# Reading a nanobody interface, mutation by mutation

The surface this nanobody covers lies on a bacterial nucleotide-binding methyltransferase. It includes a loop rich in acidic and aromatic residues, a largely hydrophobic patch on neighbouring strands, and side chains from nearby helices.

Target sequence: MHHFLKANGTFIFSIEHPVFTAEGSQDFIYDEDGNIISFPVDHYFDSGKRTVHFLGQDMTKYHRTITQYFESLRQNGFRVDQLKEPTPGEEMQDIPGMRDEFRRPMMLIFSATNIK

Starting nanobody: QVQLQESGGGLVQAGGSLRLSCAASGRTFSIPVMGWFRQAPGKEREFVAAVFKSSGSTYYADSVKGRFTISRDNAKNTVFLQMNSLKPEDTAVYYCAGEARYLGDGILITEIYWGKGTQVTVSS

This is the structural model for those sequences.
Amino acid sequence: MHHFLKANGTFIFSIEHPVFTAEGSQDFIYDEDGNIISFPVDHYFDSGKRTVHFLGQDMTKYHRTITQYFESLRQNGFRVDQLKEPTPGEEMQDIPGMRDEFRRPMMLIFSATNIK
Amino acid sequence: QVQLQESGGGLVQAGGSLRLSCAASGRTFSIPVMGWFRQAPGKEREFVAAVFKSSGSTYYADSVKGRFTISRDNAKNTVFLQMNSLKPEDTAVYYCAGEARYLGDGILITEIYWGKGTQVTVSS
Repeated sequence: MHHFLKANGTFIFSIEHPVFTAEGSQDFIYDEDGNIISFPVDHYFDSGKRTVHFLGQDMTKYHRTITQYFESLRQNGFRVDQLKEPTPGEEMQDIPGMRDEFRRPMMLIFSATNIK
Repeated sequence: QVQLQESGGGLVQAGGSLRLSCAASGRTFSIPVMGWFRQAPGKEREFVAAVFKSSGSTYYADSVKGRFTISRDNAKNTVFLQMNSLKPEDTAVYYCAGEARYLGDGILITEIYWGKGTQVTVSS
């Protein structure tokens, strides 16, 4: 998901993190008791289409590397000022399941300035 | 062990609105995609909408785009379907669904969860 926010000549936007999108399923691997084993990262440098299957429905998502996002911005006249990989705030961490967000990055936030 | 419970169905006049809810209970912490399907009498069950847990990305069947909005409250393990501008052809039993995958004894297992359904009837 991409967001464009313009504030004082600065663009702030988020994408789904390339670590999160790479393998395609966007899901943890669980054991039979429901404990998280790991989050898969695979096919990272094979950018392009990913298909998520949901009960016979195929839903399309897309994967790009961090380099591809960064260079796209730079080639279009933006200077990347900051990157952030947000995690749940302290208040949210006691909610069941919320600590799982520390097991892998989900979102990547760019702060960029148009230097054209 | 996972139960999906729909609510919010009923009778409404064409052009009206309804909001369906689906609450998940049990071992639900690993359902990355949840959605809605519907089945009209004498027809196959068809996809309506889906929402991803992580990104909030949504997908809709062409027949409901612009009229239906799916959303999700991850803290409550609840999925909603806001149905506006309802038409008689939207009459169906609406089913909440979820899909989860896990490793059991080294084998990838897919578990599919269906609710019992909630009737939506749109009168002309």

Every structure and binding effect here is computed, not measured. Numbering is sequential along each chain rather than by an antibody scheme. Residues belong to the nanobody unless assigned to the target, and each mutant is built on, and compared with, the running best.

## Mutant 1

What happens when CDR3's Tyr102 changes to Ile?

Prediction: Stability is essentially unchanged. Ile rests against target Tyr30 and Glu32 just as Tyr does, so the ring appears dispensable. The starting design remains the running best.

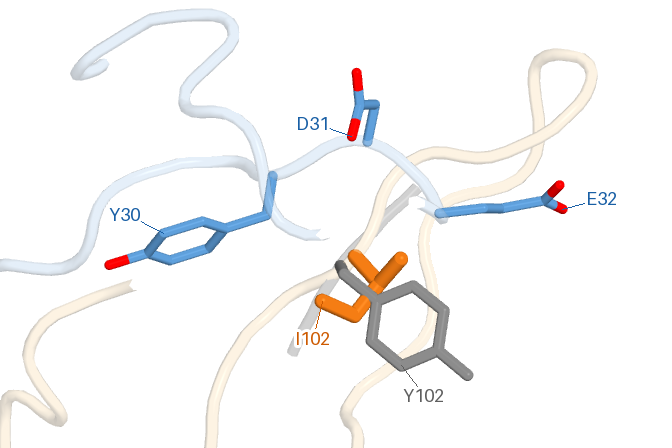
Tyr102 to Ile beside target Tyr30, Asp31 and Glu32, with the old side chain gray, the new orange and the target's residues blue. The close-ups each come from a single predicted structure, whose polar contacts are dashed; only those that persist from model to model count as bonds in the text.

## Mutant 2

What about Arg101 to Trp, next door?

Prediction: The mutation is predicted to destabilize the complex and is dropped. Arg only grazes target Asp27 and Tyr30. A bulky, rigid ring may fit poorly here, but the mutant has no reliable pose to confirm that.

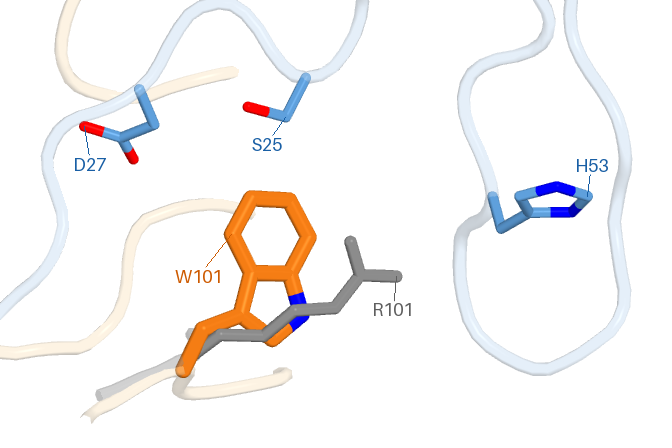
Arg101 to Trp, with target Ser25, Asp27 and His53.

## Mutant 3

How do Ala50 to Asp in CDR2 and Leu103 to Ser in CDR3 fare together?

Prediction: The predicted effect is negative, so neither is kept. Ala50 lies against target Phe54 and Met59, and Leu103 against target Ile29 and Ile37. Polar replacements plausibly suit neither greasy site, though the pose is uncertain and either could be responsible.

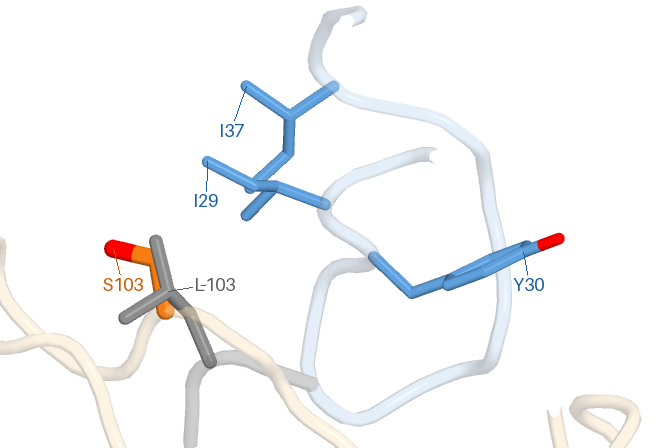
Leu103 to Ser, with target Ile29, Tyr30 and Ile37.

## Mutant 4

What follows from Ser57 to Asn in CDR2, with Gly104 to Ala in CDR3?

Prediction: This mutant is expected to be a stronger binder and becomes the running best. Position 57 trades a hydrogen bond with target Lys61 for one with target Glu16. Ala104 adds a methyl group against target Glu32, which Gly hardly reaches. Either change could supply the gain.

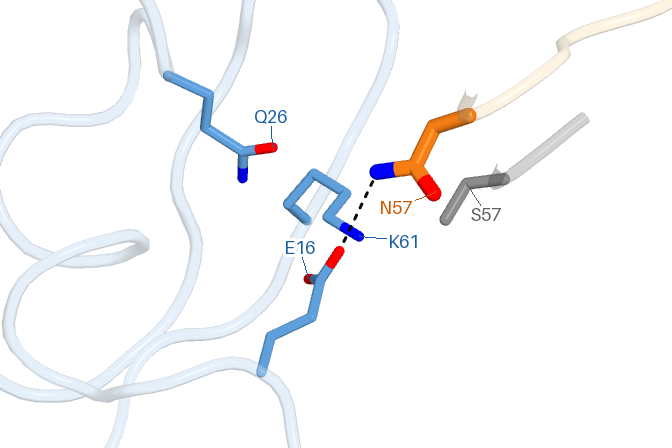
Ser57 to Asn, with target Glu16, Gln26 and Lys61.

## Mutant 5

Suppose we make Tyr59 to Pro in CDR2 and Ile112 to Val in CDR3?

Prediction: The predicted effect is neutral, and the running best stands. The smaller side chains still reach the same hydrophobic partners: target Met59 for Pro, target Leu55 for Val.

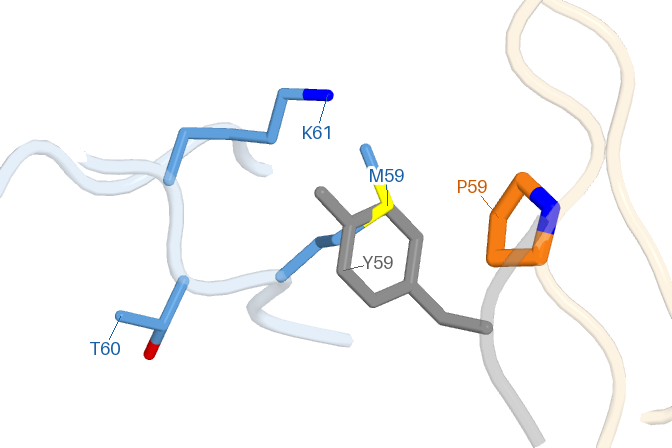
Tyr59 to Pro, with target Met59, Thr60 and Lys61.

## Mutant 6

What of Phe29 to Ile in CDR1, combined with Tyr102 to Asn and Ala104 to Tyr?

Prediction: The trio is predicted to destabilize the complex severely and is discarded. All three original residues touch target Glu32, and Phe29 also contacts target Tyr30, Asp33 and Gly34. Reshaping so much around one loop may spoil the fit, but no trustworthy pose emerges.

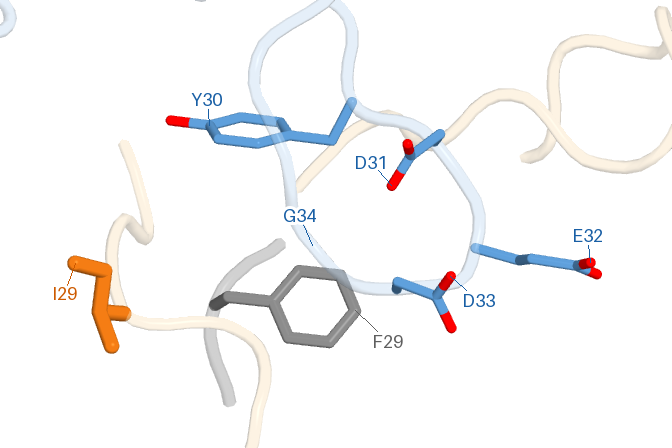
Phe29 to Ile, with target residues Tyr30 through Gly34.

## Mutant 7

How does the complex respond to Phe52 to Ile in CDR2?

Prediction: We expect a weaker binder and keep Phe. Its ring presses on target Val52 and Met59, whereas Ile merely brushes target Gln26 and Val52. Hydrophobicity without reach seems insufficient here.

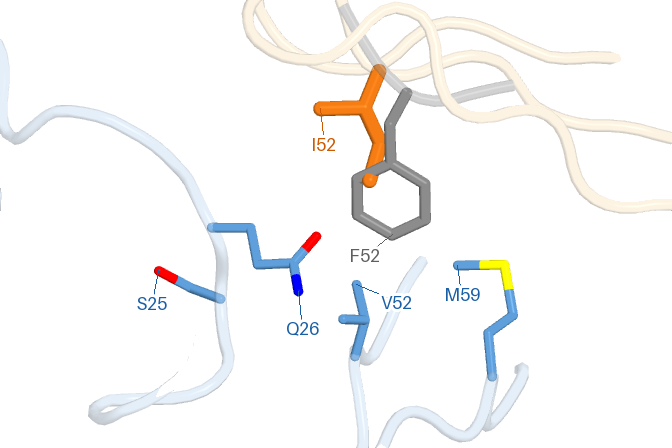
Phe52 to Ile, with target Ser25, Gln26, Val52 and Met59.

## Mutant 8

What comes of Ser54 to Arg in CDR2, alongside Tyr59 to Ile and Arg101 to Ser?

Prediction: Computed stability barely moves, and the running best stays. Where Ser hydrogen-bonds to target Asp27, Arg54 forms salt bridges with target Asp27 and Glu101 and lies against target Phe20 and Phe28. It also approaches target Arg104, whose like charge may offset those gains. Ile59 still touches target Met59, while Ser101 makes no lasting contact.

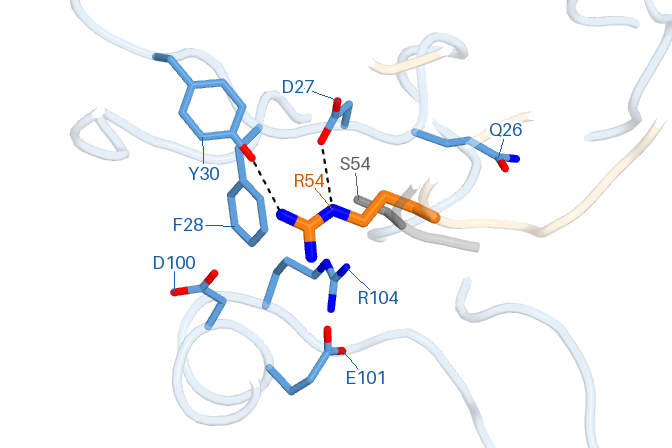
Ser54 to Arg, with target residues including Asp27, Phe28, Glu101 and Arg104.

## Mutant 9

What does Leu108 to Tyr do in CDR3?

Prediction: It is predicted to stabilize the complex and joins the running best. Leu has no steady partner, but Tyr reaches target Ile29. The longer aromatic side chain probably helps by covering this hydrophobic surface.

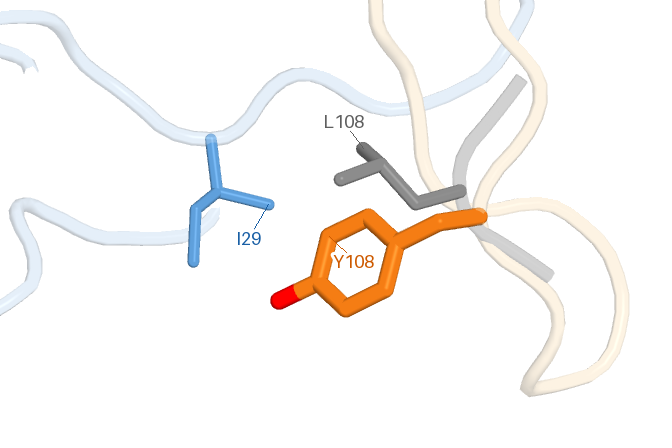
Leu108 to Tyr, with target Ile29.

## Mutant 10

And Ser30 to Val in CDR1, paired with Lys53 to Arg in CDR2?

Prediction: The predicted effect is positive, and both are carried forward. Arg53 settles against target Tyr30, which Lys only skims; flat guanidinium groups often pair well with aromatic rings. Position 30 has no steady contact either way, although an indirect contribution remains possible.

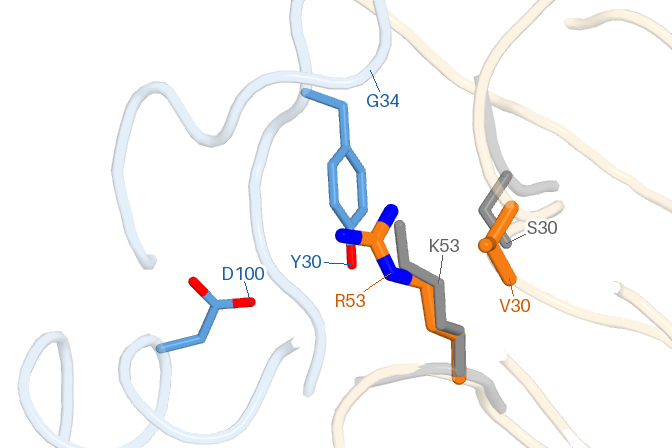
Lys53 to Arg and Ser30 to Val, with target Tyr30, Gly34 and Asp100.

## Mutant 11

Where do Tyr102 to Val and Leu103 to Arg take us?

Prediction: The pair is expected to make a much weaker binder and is rejected. Both positions keep their partners, including the backbone hydrogen bond from 103 to target Tyr30, so the contacts leave the loss unexplained. Placing a charge against hydrophobic target Ile37 is one possible cost.

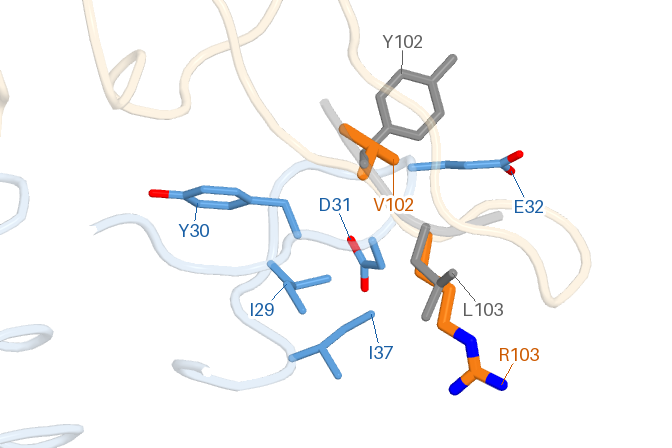
Leu103 to Arg and Tyr102 to Val, with target Ile29 through Glu32 and Ile37.

## Mutant 12

What if CDR1 takes Phe29 to Gly and Pro32 to Val, and CDR3 takes Ile107 to Thr?

Prediction: Together they are predicted to stabilize the complex greatly, giving a new running best. Locally, little explains it: Gly29 gives up most of Phe's contact with target Asp33 and Gly34, Val32 meets target Tyr30 as Pro does, and position 107 stays clear.

Elsewhere, Val33, Phe47 and Phe52 gain contacts with target Leu55, Met59 and Phe54, respectively, while Phe37 and Ser54 lose some. A more flexible CDR1 may let the nanobody seat better on the hydrophobic patch.

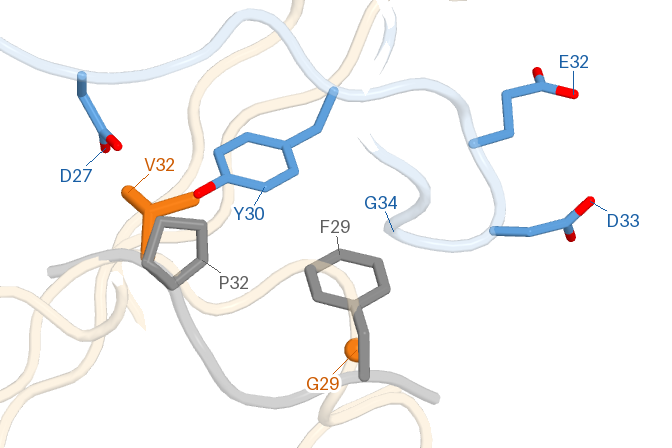
Phe29 to Gly and Pro32 to Val, with target Asp27, Tyr30 and Glu32 through Gly34.

## Mutant 13

How does Tyr59 to Val fare in this setting?

Prediction: The predicted effect is negative, so Tyr stays. Tyr now spans target Phe54, Met59 and Lys61, and Val falls short of the lysine. When Pro and Ile were tolerated, Tyr touched only target Met59, suggesting that its role has grown.

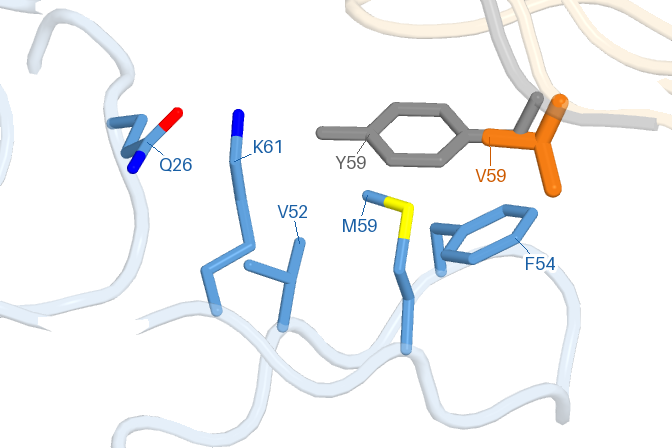
Tyr59 to Val, with target residues including Phe54, Met59 and Lys61.

## Mutant 14

What happens in CDR2 with Ser54 to Met and Ser55 to Tyr?

Prediction: A far weaker binder is expected, and both serines remain. Met54 still touches target Phe28 but loses Ser's hydrogen bond to target Arg104. Tyr55 meets the same partners as Ser, target Phe20 and Met106, with much more bulk. Lost bonding or crowding could be responsible; size alone at 54 is less likely, since Arg was tolerated earlier.

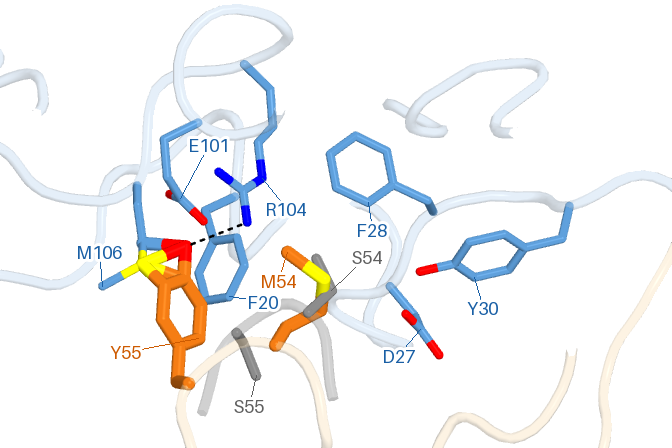
Ser54 to Met and Ser55 to Tyr, with target residues including Phe20, Phe28, Arg104 and Met106.

## Mutant 15

What do Gly29 to Ser and Ala104 to Tyr bring?

Prediction: Modelled stability stays level, so neither is adopted. Ser29 adds a hydrogen bond to the backbone of target Asp33, and Tyr104 leans on target Glu32, which Ala now scarcely touches. Tyr104 can evidently be accommodated here, so mutant 6 may have suffered from its other mutations or its different background.

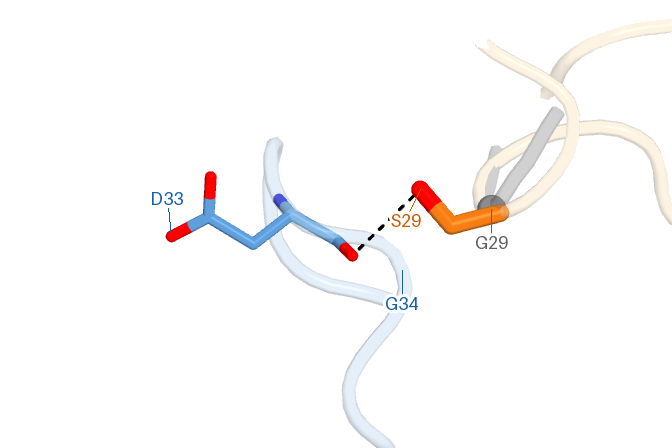
Gly29 to Ser, with target Asp33 and Gly34.

## Mutant 16

What is the effect of Tyr59 to Leu?

Prediction: It is predicted to destabilize the complex sharply and is set aside. Leu keeps target Met59 and picks up target Gln57, but loses target Phe54 and Lys61. Val33 and Phe47 also lose hydrophobic contacts. As with Val, an aliphatic side chain seems unable to match the ring's span in this background.

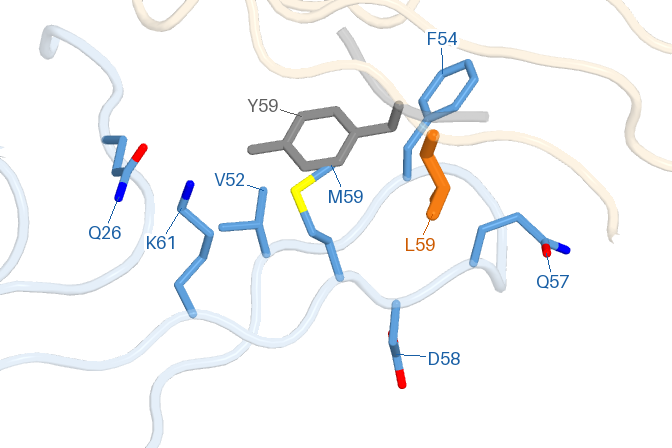
Tyr59 to Leu, with target residues including Phe54, Gln57, Met59 and Lys61.

## Mutant 17

How about Leu103 to Phe?

Prediction: The predicted effect is negligible, and Leu stays. Phe retains contact with target Ile37 and the backbone bond to target Tyr30, adding contact with target Ile29 and a backbone bond to target Glu32. Either hydrophobic side chain appears adequate.

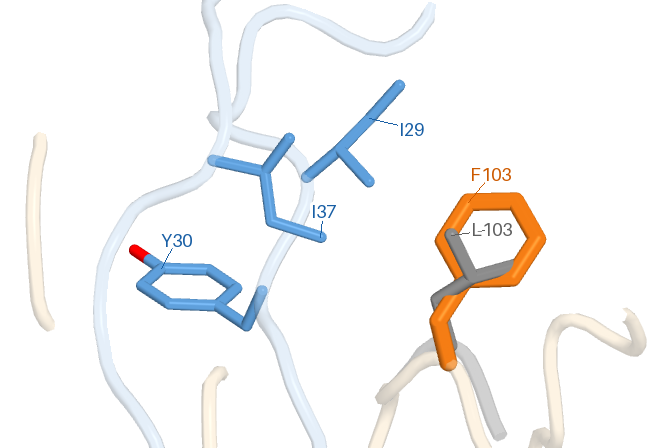
Leu103 to Phe, with target Ile29, Tyr30 and Ile37.

## What this target wants

The overall best is mutant 12, expected to be a far stronger binder than the start, with a confidently modelled interface. It carries Phe29 to Gly, Ser30 to Val, Pro32 to Val, Lys53 to Arg, Ser57 to Asn, Gly104 to Ala, Ile107 to Thr and Leu108 to Tyr.

Final nanobody: QVQLQESGGGLVQAGGSLRLSCAASGRTGVIVVMGWFRQAPGKEREFVAAVFRSSGNTYYADSVKGRFTISRDNAKNTVFLQMNSLKPEDTAVYYCAGEARYLADGTYITEIYWGKGTQVTVSS

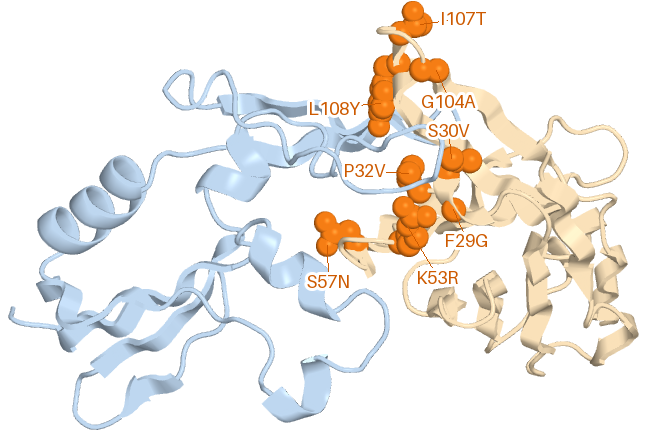
The final complex, with the target pale blue, the nanobody pale orange and side chains that differ from the start as orange spheres.

The predictions favor hydrophobic cover over target Val52, Phe54, Leu55 and Met59. Val33, Phe37, Phe47, Ala50 and Ile112 contribute, and single mutations support aromatic rings at 52 and 59.

Along the target's acidic loop, they favor Tyr108 against target Ile29, and Leu or Phe at 103 against target Ile37, with a backbone bond to target Tyr30. Evidence from combined mutations supports a small residue at 29, Arg at 53, serines at 54 and 55, and a hydrogen-bonding Asn at 57.

They disfavor Ile at 52, Trp at 101 and, in the final setting, Val or Leu at 59. More tentatively, they argue against polar or charged residues at 50 and 103, and against Met54 paired with Tyr55.